# Designing a minibinder for a TEP-1 beta-propeller

The target is a TEP-1 C-terminal beta-propeller domain-containing protein from teleost fish, possibly just one domain of it.

Target sequence: MTRRAPGCWERRRGGRMGLAFTFALGSGSELETSFCSSSLDMRETNENPDRKHKKAWISAAVIDRELVVCGDSMGNMWFNQPPNLSTWSSKKPAHSGWVSVLRITDDTIISASHDRSVKLWDRQTKKQVGMFLCAAPVVSLEVNPCRPSELVCGDALGGIYFLTWRN

Starting binder, 86 residues: MMTREELKREILAVVSRELPDPERARELTREILDAVDETRARSDSNLGTEQLLVRAIDRLAAAYGVSPRVMAGAGNLAYFFVFRNR

A model of the two together, with the target as the first chain:
């Protein structure tokens, strides 16, 4: 497809929609792995006797240097800090449908959901600072790495949205 | 920033894309504004209040036969007015 240097991955260079993702690692002799595992106690998420019972699962996750955010199938967000993931926050109700995509910028957390919304959250306070409603469940989202106030998302009916925001 | 009259005008323009009968377009616009007024009357700005507005918009879309795309446009205007318009 495209000519890329060895050790690079291919991204977004299929013809129409043919994305092929291959990530090639360098020499394995200098790679180290370490493991830290954690689990959420999701019983709070599942305890609603007046609702049809559904088992909750983690549906989206994102990490940067200082923050881990997970989203679950009930629309909640959970926070932790790398590298040890020692203590999860209490749940943050965010959406009324499962969280499909999460992204973090320097000052913002961005969430997309099957409830058809894309939401913006202040990274420090965790308060919602914006929302955009799509015509159908949001199934994809990406932030412009060069201009983090710009994003693109796609919905389950093929809608494509280019969004920008201001504080 | 956005006044209620500006909201009314914008919503009417959006719903008129699929409701050629001006009477029905104005009627839908009025019902959307009623939902906006009800939502603003609540003191809480939380997920539950937000969902009441979204569900009202969805019920109105079904009742008038308006597509999800058009009603999402009206919903975004309503959301901005209620939650971001100070």
């Amino acid at each position: 497809m495209t000519r890329r240097a060895p050790g690079c991955w291919e991204r977004r260079r299929g013809g129409r929609m043919g994305l092929a993702f291959t990530f090639a690692l360098g020499s394995g002799s200098e790679l180290e792995t370490s493991f830290c595992s954690s689990s959420l106690d999701m019983r709070e998420t599942n305890e609603n006797p007046d609702r049809k019972h559904k088992k909750a699962w983690i549906s989206a996750a994102v990490i940067d240097r200082e923050l881990v955010v997970c989203g679950d199938s009930m629309g909640n967000m959970w926070f932790n800090q790398p590298p040890n993931l020692s203590t999860w926050s209490s749940k943050k109700p965010a959406h009324s449908g499962w969280v499909s995509v999460l992204r973090i910028t320097d000052d913002t957390i961005i969430s997309a959901s099957h409830d058809r919304s894309v939401k913006l959250w202040d990274r420090q306070t965790k308060k919602q600072v914006g929302m955009f409603l799509c015509a159908a469940p949001v199934v994809s989202l990406e932030v412009n790495p060069c201009r983090p106030s710009e994003l693109v998302c796609g919905d389950a009916l093929g809608g494509i949205y280019f969004l920008t925001w201001r504080n | 920033m956005m006044t209620r009259e500006e909201l009314k005008r914008e919503i009417l323009a959006v719903v008129s894309r699929e409701l050629p009968d001006p009477e029905r377009a104005r009627e839908l616009t009025r019902e959307i504004l009623d939902a906006v007024d009800e939502t603003r009357a609540r003191s809480d700005s939380n997920l539950g209040t937000e969902q009441l507005l979204v569900r009202a918009i969805d019920r109105l879309a079904a009742a008038y036969g308006v597509s999800p795309r058009v009603m999402a446009g009206a919903g975004n205007l309503a959301y901005f007015f209620v939650f971001r318009n100070r």

The site includes target strands carrying Arg116, Lys119 and Val129 to Leu133, and loops carrying Pro93 to Ser96, Gln128, Ala135 and Leu157. Binder helices 3 and 4 lie against it.

All structures, and all judgments of whether an edit helps, hurts or preserves binding, are computed rather than measured. Each variant is built from and compared with the parent sequence, the best design so far. Edits always refer to the binder.

## Helix 4 along the strand and loops

What does P68M + R69I, in helix 4, do?

Prediction: The variant ranks far lower and is dropped. In the parent, both residues rest on target Ala135, and Arg69 hydrogen-bonds to the backbone of target Leu157. Isoleucine cannot make that bond, but the variant has no reliable pose, so the cause is uncertain.

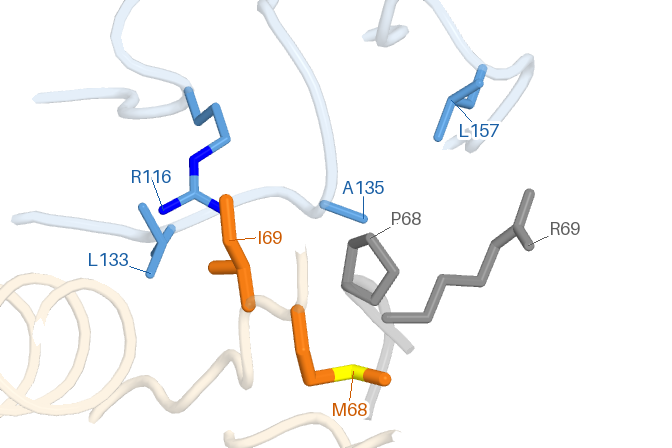
P68M + R69I overlaid on the parent pose near target Ala135 and Leu157, with old side chains gray, new ones orange and target residues blue. In every panel, a dashed line is a polar contact in that particular model; some don't hold up in repeat predictions, and the text doesn't count them.

How does G73A + R84M, also in helix 4, fare?

Prediction: The ranking is about the same, and the parent stays. Position 73 has no lasting target contact either way. Arg84 lies against target Val129 and hydrogen-bonds to its backbone; methionine trades that bond for added packing on target Gly130, perhaps an even exchange.

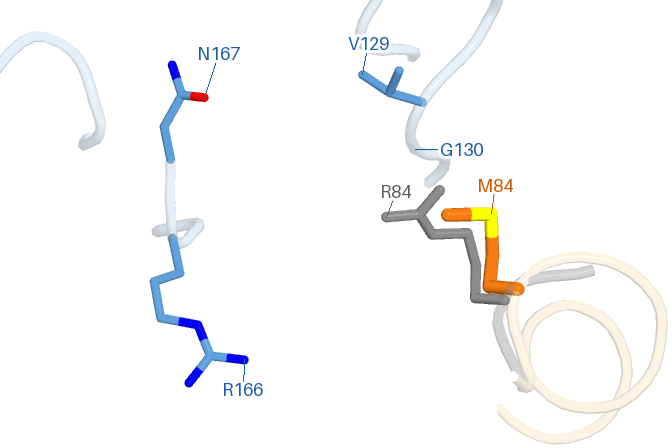
R84M beside target Val129 and Gly130.

What follows from Q51H + R69W + A72L, across helices 3 and 4?

Prediction: The modelled interaction gets weaker, so the edits are discarded. His51 only grazes target Ser96, to which Gln51 hydrogen-bonds. The pose shifts: Trp69 meets target Gly159 and Tyr161, position 72 leaves Leu133 for Cys134, Ala135 and Tyr161, and binder Pro68 loses Ala135. No single edit can be blamed.

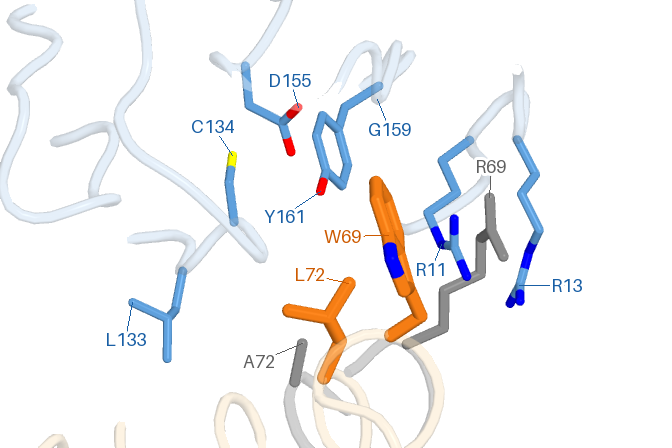
R69W + A72L near target Cys134, Gly159 and Tyr161, with the old binder overlaid on the new pose.

## The Met131 patch and its surroundings

What is the effect of E50Q + V54I + L60A in helix 3?

Prediction: The modelled interface improves, and this variant becomes the parent. Gln50 keeps the hydrogen bond to target Gln128 but gives up glutamate's salt bridge to Lys119 and packing on Met131. Where Val54 only brushes the target, the larger Ile54 settles on Met131 and Leu133. Position 60 makes no steady contact. Better nonpolar filling is a plausible cause, though it is not isolated.

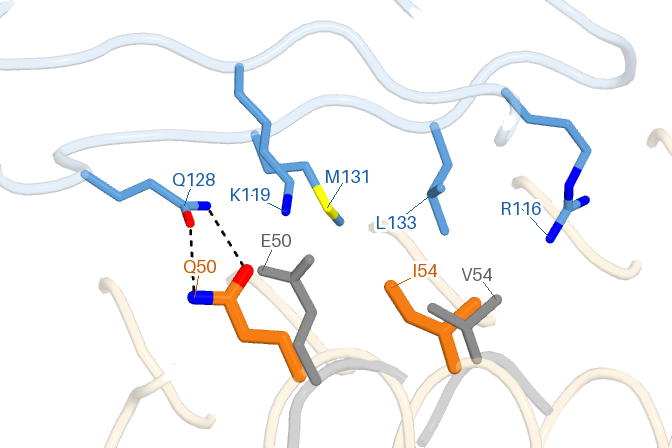
E50Q + V54I near target Lys119, Gln128, Met131 and Leu133.

Does T39I, in helix 2, matter?

Prediction: It ranks lower and is left behind. Neither side chain has a steady target contact. Elsewhere, binder Gln50 swaps target Gln128 for Lys119 and Met131, Pro68 gains Leu157, and Arg84 loses Val129. Any effect appears indirect.

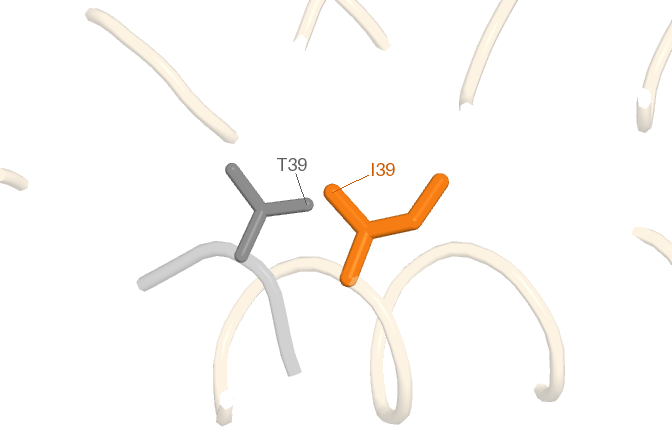
T39I, with no target residue close enough to draw.

What about V70I in helix 4?

Prediction: This edit is computed to be unfavorable and is not kept. Position 70 stays off the interface, yet binder Ile54 loses target Leu133 while Gln50 gains a hydrogen bond to Lys119. The extra bulk may alter how the helices sit together.

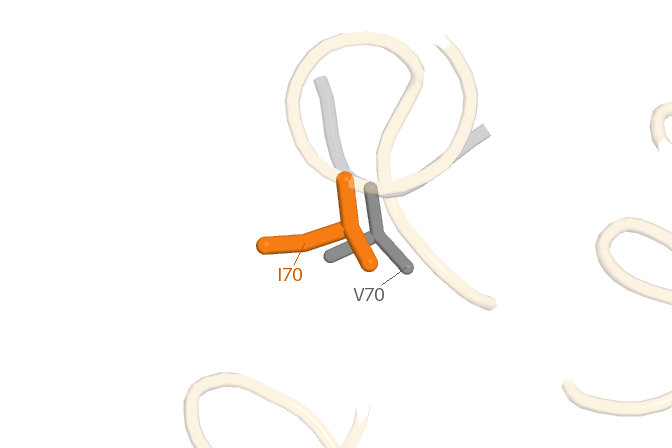
V70I, with no target residue near enough to show.

## The target-facing sides of helices 3 and 4

How does R69Q + Y79R, in helix 4, compare?

Prediction: Predicted binding is far weaker, and the parent stands. Arg69 now only skims target Ala135, whereas Tyr79 hydrogen-bonds to target Gln128 and covers Gly130 and Met131. Losing that ring is the likelier problem, but the variant has no dependable pose to inspect.

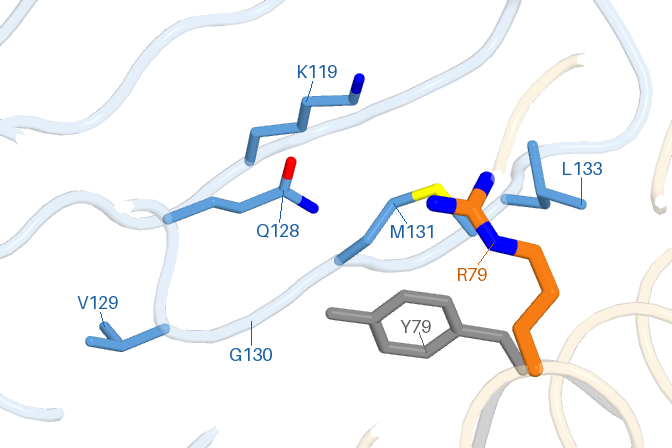
Y79R overlaid on the parent pose near target Gln128, Gly130 and Met131.

What does G73A + R84M do in the present parent?

Prediction: This time it ranks higher, and both edits are carried forward. Met84 retains packing on target Val129 without the backbone bond, and Ala73 has no steady contact. Binder Gln50 gains a hydrogen bond to target Lys119, and Pro68 reaches Leu157. Alanine may steady the helix better than glycine, but the pair's value evidently depends on the surrounding sequence.

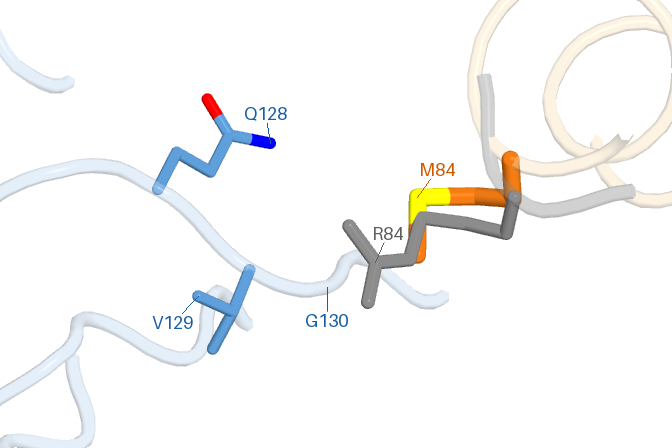
R84M near target Gln128, Val129 and Gly130.

Where does G48E, in helix 3, leave the design?

Prediction: The modelled interface deteriorates, so Gly48 stays. Neither residue engages the target consistently, and the contacts do not explain the result.

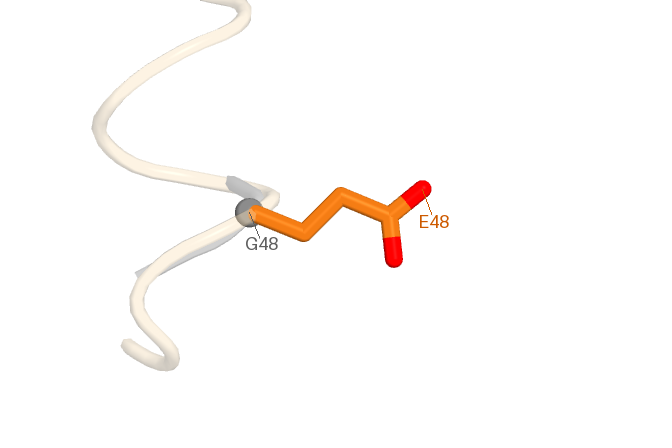
G48E, with no target residue within drawing range.

What comes of Q51D + R69E + M71K, on both helices?

Prediction: The combination ranks lower and is set aside. Asp51 still hydrogen-bonds to target Ser96 but lacks glutamine's packing. Glu69 rests on target Ala135, which arginine only grazes, and binder Ala72 loses Leu133. Unlike the uninvolved Met71, Lys71 puts a positive charge near target Arg116, so repulsion may contribute.

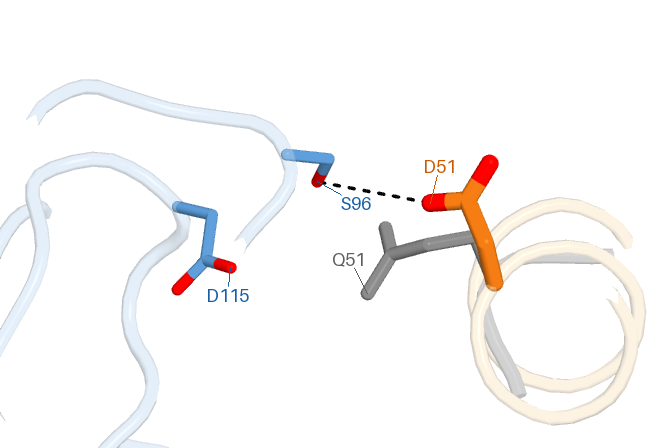
Q51D beside target Ser96 and Asp115.

How does I54V + R55A, in helix 3, turn out?

Prediction: Predicted binding is weaker, and the parent is retained. Ile54 spans target Met131 and Leu133, while the shorter valine reaches only Leu133. Ala55 loses arginine's faint touch on target Ser96. This fits a preference for isoleucine at 54 without proving it.

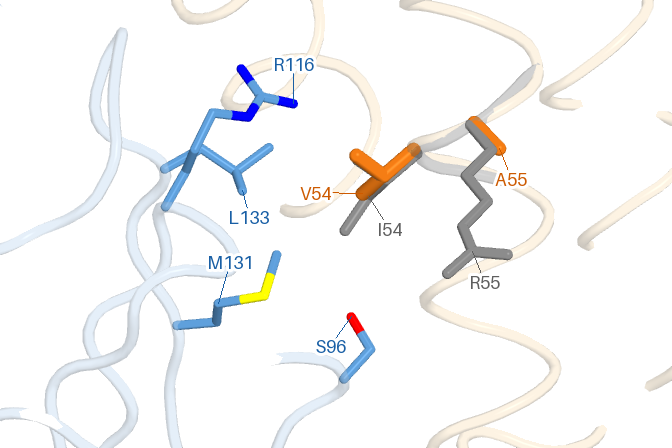
I54V + R55A near target Ser96, Met131 and Leu133.

## The nonpolar patches and Arg116

What happens with L47Q + A72K, in helices 3 and 4?

Prediction: The variant is computed to be highly unfavorable and is abandoned. In the parent, Leu47 nestles against target Pro93, Ala94 and His95, and Ala72 against Leu133. Polar side chains probably suit these packing roles poorly, though no trustworthy pose emerges.

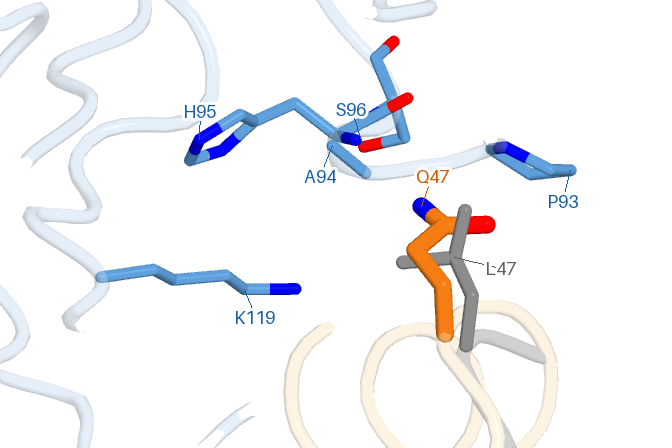
L47Q near target Pro93, Ala94 and His95.

How does I54V + P68E + Y79K, on the same helices, rank?

Prediction: It ranks far lower, leaving the parent unchanged. The edits replace residues that cover target Met131, Leu133, Ala135 and Leu157, and remove tyrosine's hydrogen bond to Gln128. Charges may be poor partners for this largely nonpolar surface, but the model cannot place the variant with confidence.

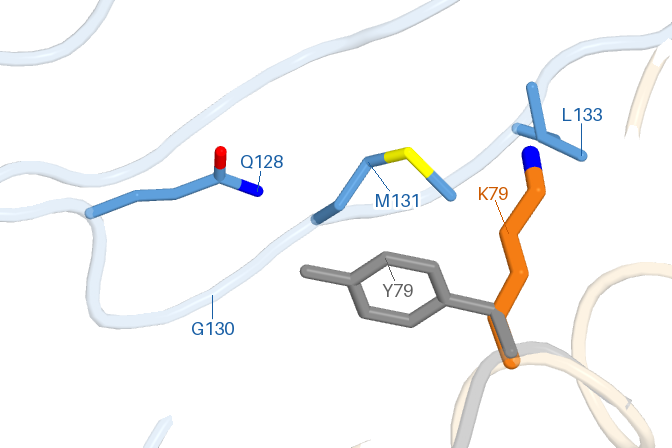
Y79K overlaid on the parent pose near target Gln128 and Met131.

What does A72P + Y79F change in helix 4?

Prediction: The modelled interaction weakens, and neither edit is adopted. Phe79 keeps target Met131 but lacks the hydroxyl that bonds to Gln128. Position 72 moves from target Leu133 to Cys134 and Ala135, and binder Pro68 loses Ala135 and Leu157. The missing bond or a helix distorted by proline could be responsible.

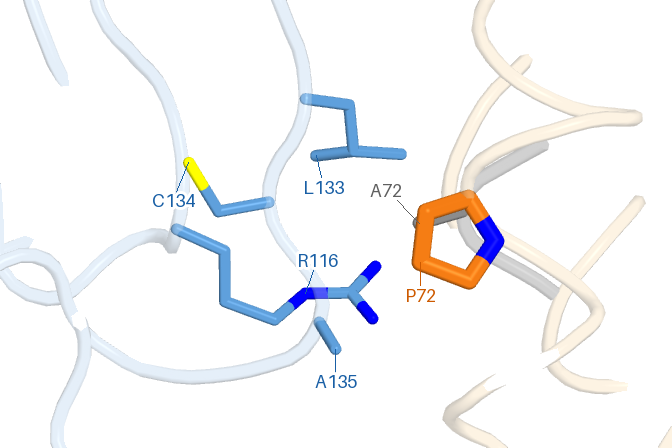
A72P near target Leu133, Cys134 and Ala135.

What is the result of D58E + R69S, in helices 3 and 4?

Prediction: The modelled interface deteriorates sharply, so the parent remains. Glu58 preserves the salt bridge to target Arg116 and adds packing there. Ser69, like arginine, only brushes target Ala135. Binder Ala72 gains target Cys134, and Pro68 loses Leu157. These modest changes do not account for so large a drop.

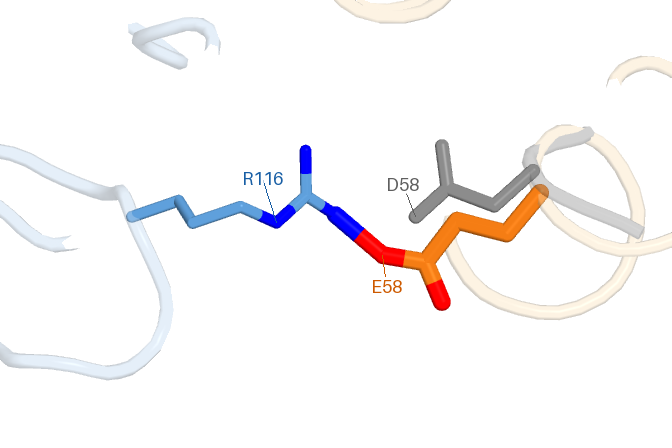
D58E beside target Arg116.

What does R69W do on its own in helix 4?

Prediction: It is computed to be favorable and joins the parent sequence. Arginine only skims target Ala135 and Gly159, whereas tryptophan lies against Ala135 and Leu157. Its broad ring seems to suit these nonpolar loop residues, even though binder Ile54 loses target Met131 and Ala72 loses Leu133. The earlier setback with Trp69 may therefore reflect its companion edits or the different parent.

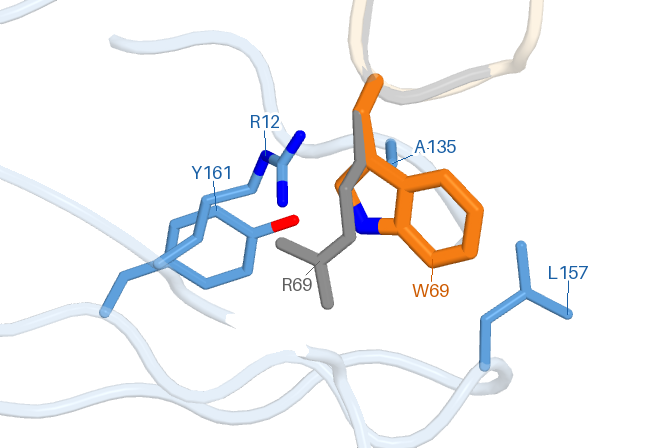
R69W near target Ala135 and Leu157, with the old binder overlaid on the new pose.

How does D58W + G75W, in helices 3 and 4, fare?

Prediction: Predicted binding is much weaker, and the edits are dropped. Trp58 cannot form aspartate's salt bridge to target Arg116, and Trp75 adds bulk where glycine just touches target Leu133. Lost charge pairing and crowding are both plausible, but no reliable pose is available to check.

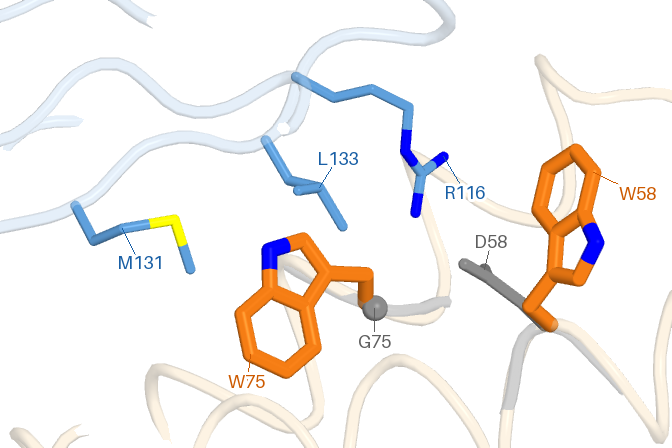
D58W + G75W overlaid on the parent pose near target Arg116, Met131 and Leu133.

## What the target wants from a binder

The best design carries E50Q + V54I + L60A + R69W + G73A + R84M. It ranks far higher than the start and has a confidently predicted interface.

Final sequence: MMTREELKREILAVVSRELPDPERARELTREILDAVDETRARSDSNLGTQQLLIRAIDRAAAAYGVSPWVMAAAGNLAYFFVFMNR

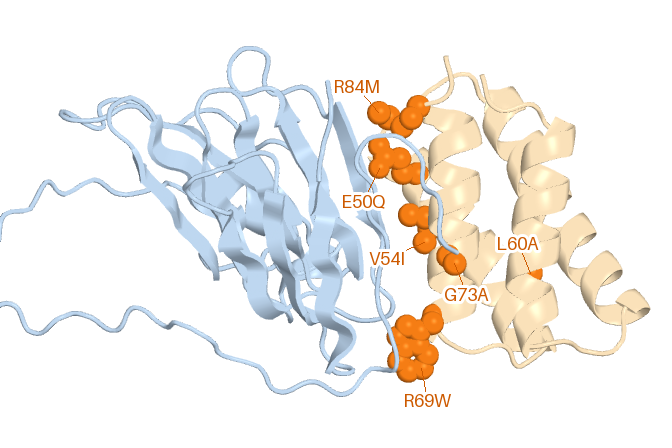
The final complex, with the target pale blue, the binder pale orange and side chains that differ from the start as orange spheres.

The predictions favor nonpolar coverage along the site: binder Leu47 on target Pro93 to His95, Ile54 on Leu133, Pro68 and Trp69 on Ala135 and Leu157, a small Ala72 on Ala135, and Met84 on Val129 and Gly130. Of these, only Trp69 is supported by a single edit.

The favored polar partners are binder Asp58 for target Arg116, Gln50 for Lys119 and Gln128, Gln51 against Ser96, and Tyr79, whose hydroxyl meets Gln128 while its ring covers Met131. Binder Asn76 packs against target Phe132 and Leu133 and bonds to the latter's backbone, and Phe80 rests on Ala5 and Pro6, though neither binder position is varied.

On evidence from combined edits, the predictions argue against polar or charged replacements at binder positions 47, 68, 72 and 79, positive charge near target Arg116, and bulky rings at 58 and 75. They also call for care away from the interface, since T39I, G48E and V70I each rank lower without any steady target contact of their own.